# Mutational analysis of a nanobody against a DUF4157 domain-containing protein

The target is a DUF4157 domain-containing protein from Gammaproteobacteria.

Target sequence: MQELCASLLAFLLAAGATEAPLPPCPSLVVVAPETLARLACSGPCEAAGAYYAATAHSVYLPAGFDADDVQQRGILLHELVHYLQDLRGEFTRGDCHAGLLREVQAFRWQERYLQTQGAWQPVSMALLGYGCAGEPS

Starting nanobody, numbered sequentially along the chain: DVQLQASGGGSVQAGGSLRLSCVASQNISIFFLIGWYRQVPGSQRERVALILSGLTKYAGSVEGRFTISRDNAKNSIYLQMNNLKPEDSAVYYCRAIDDSDYWGQGTQVTVSS

Modelled complex:
């Protein structure tokens, strides 16, 4: 798991998503899938594949996370983008628009990674459901 | 650092057509999201048409009538609007997102019955 995380951070550095020196991996915590759902959202959520918790500086992974599944590697990479954003202080802004930009960045890098693996998917379409109160996405 | 200038609005009778243009001050090929939004006074700004990661999406109310496109060589984003209806009357704004979120200043479209 640590080797996968290190390799994904190295990809993000090489692709230009972050600058040297590369930070160490965050804590990677394996939890039951139902625990992950409770951590990631207050109810059912689409992102039950992994979750970066800024308050804990940790990425939560489900029991049964498959590092050989390119889509699951992409999900972990998405959460590592949030880790890098947190390290840059980008979570200090609480407004909905700042949250949108953080998700745009994370999906952009996830799709770029999937493309380099020959497995591109339009995962950014999840942004069409990203709503700020009274504002479109 | 990026500026978007929208133009091409005007007055037209119902059933008519208009083409909106949005010129960026810099290269638009880098944007992850480009799109058109509209706002009627007293209402919230609503999504009309997007290009998001190379795929197009339209509001249901304009699908089949409006077409978003871009020309990277001219740093321009377009909205072709056909079969216009009075409910399409609004200020239209272009938008572009990379690491920042940029909005144009808007162009007025008025469709009379």
């Amino acid at each position: 798991m640590q080797e996968l995380c290190a390799s994904l951070l190295a990809f993000l550095l090489a692709a230009g998503a972050t600058e040297a020196p590369l930070p160490p991996c965050p804590s990677l915590v394996v939890v039951a899938p139902e625990t992950l759902a409770r951590l990631a959202c207050s109810g059912p959520c689409e992102a039950a594949g992994a979750y970066y918790a800024a308050t804990a500086h940790s990425v939560y992974l489900p029991a049964g996370f498959d590092a050989d599944d390119v889509q699951q590697r992409g999900i972990l990479l998405h959460e590592l983008v949030h880790y890098l954003q947190d390290l840059r202080g980008e979570f200090t802004r609480g407004d909905c628009h700042a949250g949108l930009l953080r998700e745009v960045q994370a999906f952009r890098w996830q799709e770029r990674y999937l493309q380099t693996q020959g497995a591109w998917q339009p995962v950014s379409m999840a942004l069409l459901g990203y709503g700020c109160a009274g504002e479109p996405s | 650092d990026v500026q978007l200038q929208a133009s091409g609005g005007g007055s037209v009778q119902a059933g008519g057509s208009l083409r909106l243009s949005c010129v960026a001050s810099q290269n638009i090929s880098i944007f992850f999201l480009i799109g058109w939004y509209r706002q009627v006074p007293g209402s919230q700004r609503e999504r009309v048409a997007l290009i998001l990661s190379g795929l197009t999406k339209y509001a249901g109310s304009v699908e089949g009538r409006f077409t978003i496109s871009r020309d990277n060589a001219k740093n321009s984003i377009y909205l072709q609007m056909n079969n216009l209806k009075p409910e399409d009357s609004a200020v239209y704004y272009c938008r572009a997102i990379d690491d920042s979120d940029y909005w144009g200043q808007g162009t007025q479209v008025t469709v009379s019955s």

All structures, and all effects of mutations on binding, are computed rather than measured.

## Trial 1: p.Ile97Val

Binder Ile97, in CDR3, rests against target Val104. Following p.Ile97Val, the nanobody is predicted to bind less tightly than the reference, meaning the best design so far, here the starting one. The variant yields no reliable model of the complex. Valine is one carbon smaller and may leave this hydrophobic contact underfilled, and the reference keeps Ile97.

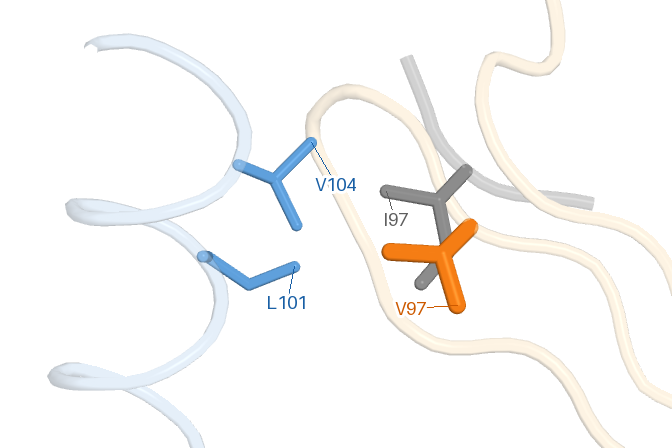
The p.Ile97Val site with target Leu101 and Val104, showing the old side chain in gray, the new one in orange and target residues in blue. Here and below, any dashes link polar atoms that lie close in one sampled model; some don't hold up in repeat predictions, and the text doesn't count them.

## Trial 2: p.Arg95Ala

Arg95 in CDR3 only grazes target His97, Leu100 and Ser137. The binder with p.Arg95Ala is a far weaker predicted hit than the reference and is discarded. Its position on the target is uncertain. Such light contacts do not explain the size of the loss, though the long, charged arginine may also support the CDR3 loop.

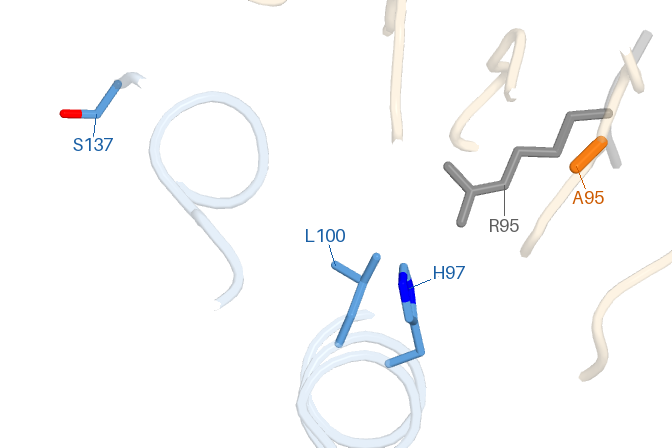
The p.Arg95Ala site with target His97, Leu100 and Ser137.

## Trial 3: p.Leu50Gln + p.Ser53Arg + p.Asp101Glu

In CDR2, Leu50 brushes target Leu128 and Ser53 hydrogen-bonds to target Glu111. In CDR3, Asp101 hydrogen-bonds to target His97 and lies against both it and target Leu101. The combination is a large predicted loss for binding, so the reference stands. Without a dependable model, the loss cannot be assigned to any one mutation.

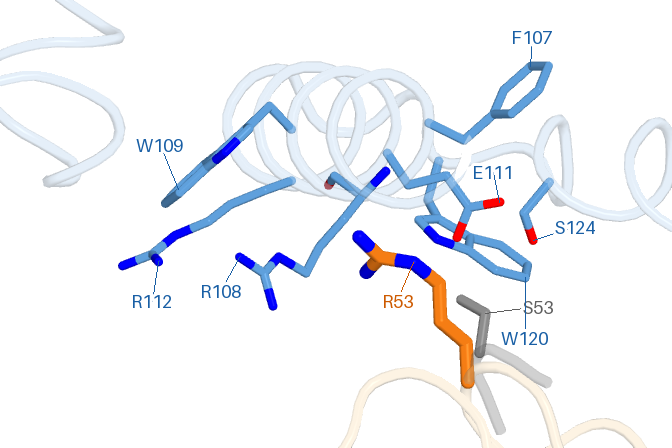
The p.Ser53Arg site, with the variant overlaid on the earlier design's pose, near target Arg108, Glu111, Trp120 and Ser124.

## Trial 4: p.Phe32Thr + p.Asp101Thr

Phe32 in CDR1 contacts target Val104, Arg108 and Ser124, while binder Asp101 meets target His97 and Leu101. Versus the reference, this variant is predicted to be the weaker binder and is dropped. Its contacts cannot be established. Removal of the aromatic ring, the carboxylate or both could be responsible.

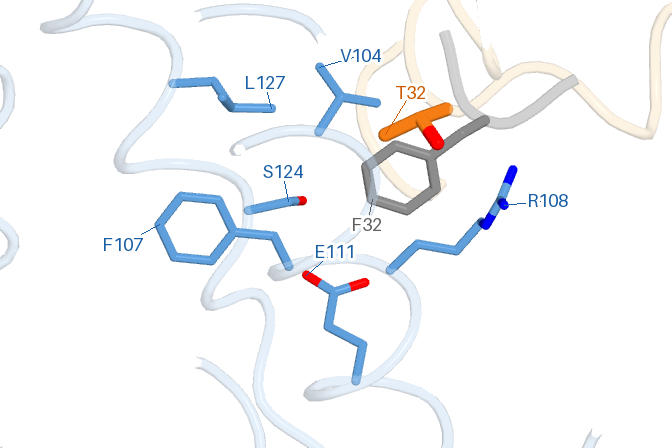
The p.Phe32Thr site with target residues including Val104, Arg108 and Ser124.

## Trial 5: p.Asp99Tyr

Asp99 in CDR3 forms a salt bridge with target Arg108. The p.Asp99Tyr mutation is expected to improve binding, and the variant becomes the reference.

Tyr99 lies against target Arg108 and Trp109, and its backbone hydrogen-bonds to target Gln105. Elsewhere, binder Leu52 loses contact with target Met125. An aromatic ring offers a broad surface to both arginine and tryptophan, which plausibly outweighs a salt bridge that must compete with water.

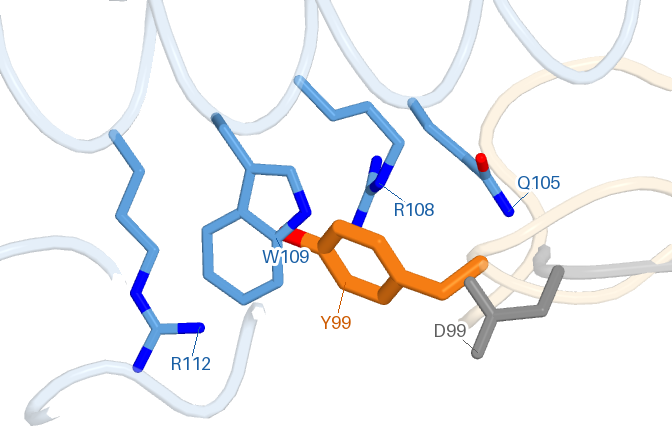
The p.Asp99Tyr site with target Gln105, Arg108, Trp109 and Arg112.

## Trial 6: p.Leu33Ile + p.Arg95Gln

Leu33 in CDR1 touches target Leu100. Binder Arg95 now sits against target His97 and hydrogen-bonds to its backbone. Following both mutations, the nanobody is predicted to bind far less tightly, and neither is kept. No credible complex emerges. The result fits a need for arginine, as in trial 2, but altered branching at position 33 may contribute.

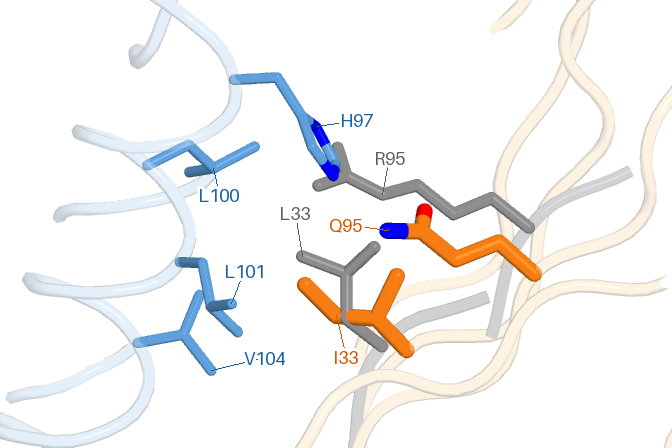
The p.Leu33Ile + p.Arg95Gln sites with target His97, Leu100, Leu101 and Val104.

## Trial 7: p.Leu50Pro + p.Ile97Leu + p.Tyr99Leu

Binder Leu50 skims target Leu128, and binder Ile97 contacts target Leu100 and Val104. Binder Tyr99 engages target Gln105, Arg108 and Trp109. The triple mutant is a much weaker predicted hit than the reference and is rejected. It cannot be placed reliably on the target. Proline may distort the strand entering CDR2, while the leucines reshape CDR3 contacts, but these effects are not separable here.

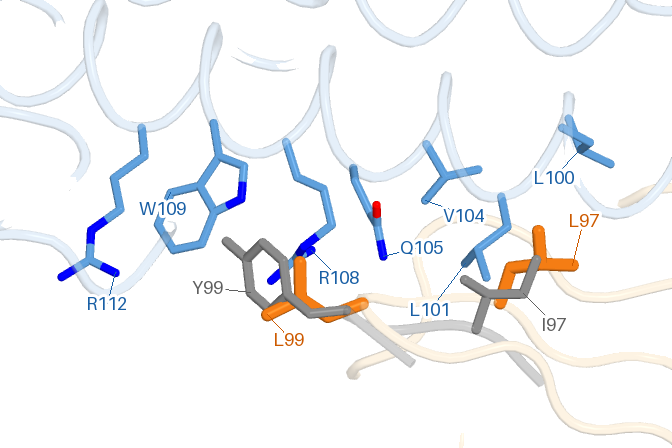
The p.Ile97Leu + p.Tyr99Leu sites with target residues including Leu100, Val104, Arg108 and Trp109.

## Trial 8: p.Ile97Met + p.Tyr99Asn

Both CDR3 residues face one target helix, Ile97 at its Leu100 and Val104, and Tyr99 at its Gln105, Arg108 and Trp109. The pair of mutations is a predicted loss for binding and is not retained.

Met97 touches target Leu101 and Val104, while Asn99 hydrogen-bonds to target Gln105 without the former aromatic packing. The binder shifts: its Tyr37 moves from target His97 to Pro136 and Ser137, and its Arg47 reaches target Leu128. Its Leu33 and Arg45 lose target Leu100 and His97, respectively. The new contacts apparently fail to repay those lost along the helix.

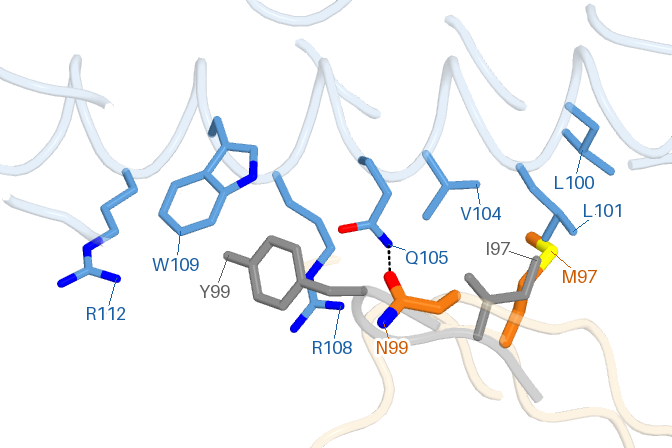
The p.Ile97Met + p.Tyr99Asn sites with target residues including Leu101, Val104, Gln105 and Trp109.

## Trial 9: p.Asp101Ser

In the reference, binder Asp101 leans on target Leu101. Versus that design, the p.Asp101Ser variant is predicted to be by far the weaker binder, so aspartate stays. No trustworthy binding mode is found. The packing alone hardly explains this, and the carboxylate may instead help to organize CDR3.

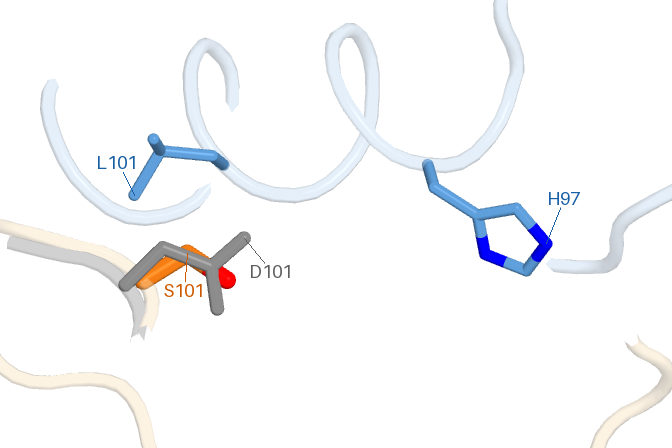
The p.Asp101Ser site with target His97 and Leu101.

## Trial 10: p.Phe32Ala + p.Ser53Arg + p.Leu55Lys

Binder Phe32 contacts target Val104, Arg108 and Ser124. In CDR2, Ser53 just reaches target Ser124, and Leu55 covers target Met125 and Leu128. The combination is expected to improve binding, and all three mutations enter the reference.

Ala32 makes no persistent contact, Arg53 lies along target Trp120 and Met125, and Lys55 retains target Met125. Binder Phe31, Leu33 and Leu52 gain contacts with target Arg108, Val104 and Ser124, respectively. Removing the bulky ring may let neighboring residues settle closer while arginine extends the interface, although no mutation can be credited alone. Arg53 also appears in the unfavorable trial 3, so the accompanying mutations matter.

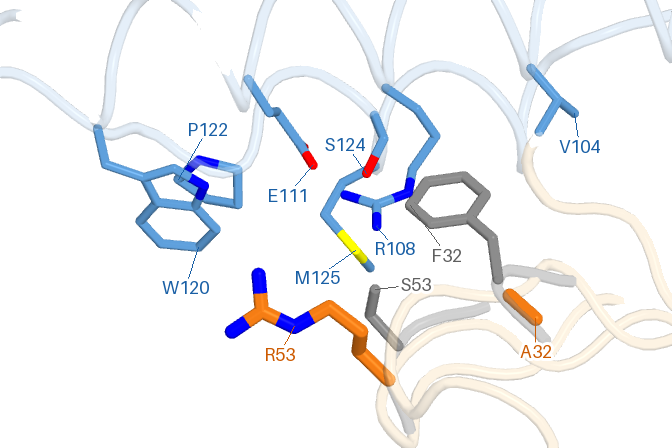
The p.Phe32Ala + p.Ser53Arg sites with target residues including Val104, Arg108, Trp120 and Met125.

## Trial 11: p.Ile97Leu

Binder Ile97 now nestles among target Leu100, Leu101 and Val104. Following p.Ile97Leu, the nanobody is predicted to bind far less tightly, and isoleucine is retained. Leucine touches the same residues, so the contacts do not explain the loss. Together with the valine and methionine variants, this suggests that the site needs both the size of isoleucine and its branching near the backbone.

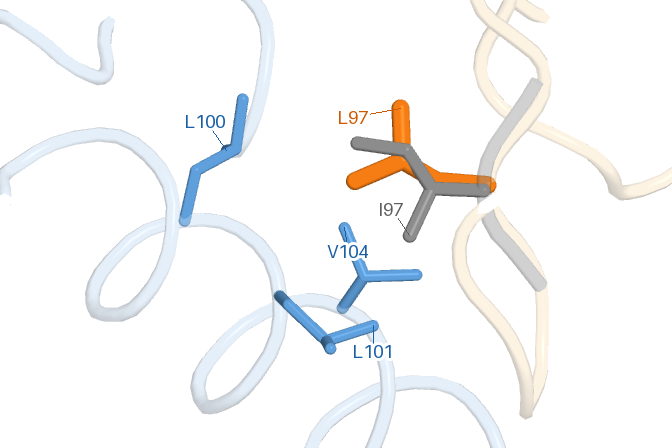
The p.Ile97Leu site with target Leu100, Leu101 and Val104.

## Trial 12: p.Arg53Tyr + p.Tyr58Ser

In CDR2, Arg53 rests on target Trp120 and Met125, whereas Tyr58 has no lasting contact with the target. The binder with both mutations is a stronger predicted hit and becomes the reference.

Tyr53 keeps the contacts of arginine, adds packing against target Glu111 and Pro122, and hydrogen-bonds to Glu111. Ser58 likewise stays out of steady contact, as Tyr58 did. Binder Arg47 gains a backbone hydrogen bond to target Glu135, while binder Leu52 loses target Leu127. A ring tipped with a hydroxyl seems suited to this nonpolar patch with an acidic edge, though an indirect contribution from Ser58 remains possible.

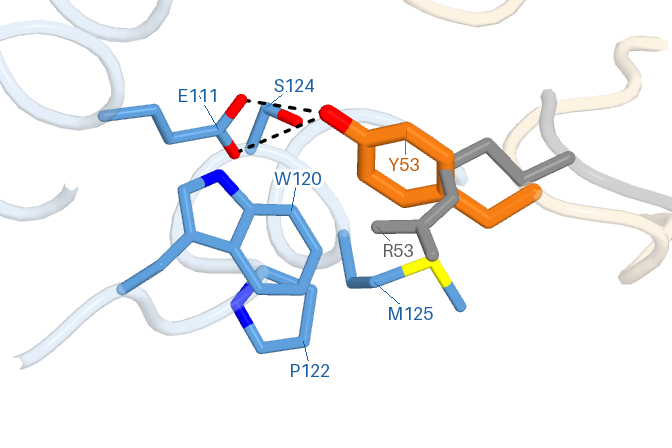
The p.Arg53Tyr site with target Glu111, Trp120, Pro122, Ser124 and Met125.

## Trial 13: p.Phe31Arg + p.Tyr53Trp + p.Tyr99Ile

Phe31 in CDR1 contacts target Arg108, and binder Tyr53 spans target Glu111, Trp120, Pro122 and Met125. Binder Tyr99 meets target Gln105, Arg108 and Trp109. The triple mutation is a large predicted loss for binding and is discarded.

Arg31 forms a salt bridge with target Glu111. Trp53 keeps target Trp120 and Met125 but hydrogen-bonds to Ser124 in place of Glu111, and Ile99 retains the partners of tyrosine. The binder shifts, its Leu50 losing target Leu128 and its Leu52 losing target Ser124 and Met125. Disrupted CDR2 packing may outweigh the new salt bridge, but the responsible mutation is unknown.

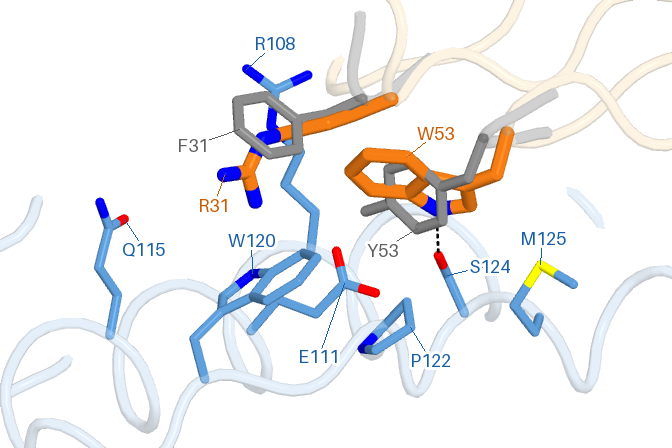
The p.Phe31Arg + p.Tyr53Trp sites with target residues including Arg108, Glu111, Trp120 and Ser124.

## Trial 14: p.Phe31Val

The ring of binder Phe31 sits beside target Arg108. Versus the reference, the p.Phe31Val variant is predicted to be the weaker binder and is dropped. Val31 makes no stable contact, and the salt bridge between binder Asp98 and target Arg108 also disappears. The larger ring may hold that arginine in position for the ion pair.

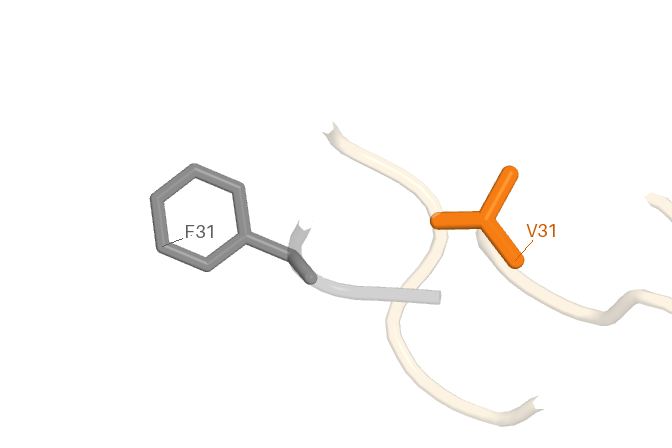
The p.Phe31Val site, with the old binder overlaid on the new pose and no target residue close enough to draw.

## Trial 15: p.Leu52Met + p.Tyr99Asn

Leu52 in CDR2 contacts target Ser124, Met125 and Leu128, while binder Tyr99 engages target Gln105, Arg108 and Trp109. The pair of mutations is expected to weaken binding greatly, leaving the reference unchanged. The modelled complex is too uncertain to interpret. Loss of the Tyr99 ring is a plausible cause, consistent with trial 8, but the more flexible methionine may also fit poorly.

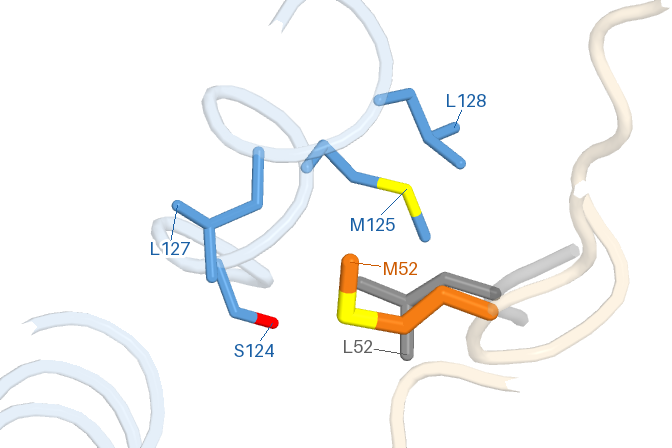
The p.Leu52Met site with target Ser124, Met125, Leu127 and Leu128.

## Final design and target preferences

The best design comes from trial 12 and carries p.Phe32Ala + p.Ser53Tyr + p.Leu55Lys + p.Tyr58Ser + p.Asp99Tyr. It is predicted to bind far better than the starting nanobody, with a confidently modelled interface.

Final sequence: DVQLQASGGGSVQAGGSLRLSCVASQNISIFALIGWYRQVPGSQRERVALILYGKTKSAGSVEGRFTISRDNAKNSIYLQMNNLKPEDSAVYYCRAIDYSDYWGQGTQVTVSS

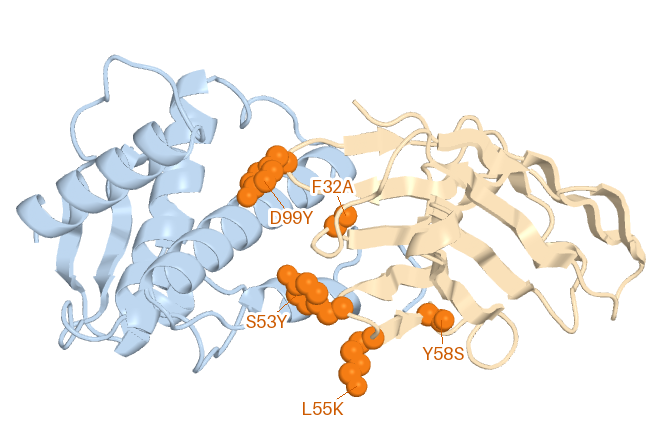
The whole final complex, with the target in pale blue, the binder in pale orange and side chains that differ from the start as orange spheres.

The predictions favor closely fitted aliphatic side chains flanked by aromatic rings. Binder Ile97 and Leu33 cover the target patch around Leu100 and Val104, while binder Leu50 and Leu52 meet target Leu128. Rings at binder positions 31 and 99 suit target Arg108, with Tyr99 also reaching target Trp109 and binder Asp98 supplying the countercharge. Tyrosine at binder position 53 appears to suit target Glu111 and Trp120, although it, Ala32, Lys55 and Ser58 are supported only in combinations.

The predictions also favor keeping binder Arg95 and Asp101, beside target His97 and Leu101, even where their contacts look modest. They disfavor even conservative replacements of Ile97, removal of the rings at positions 31 and 99, and combinations that gain polar contacts at the expense of established packing.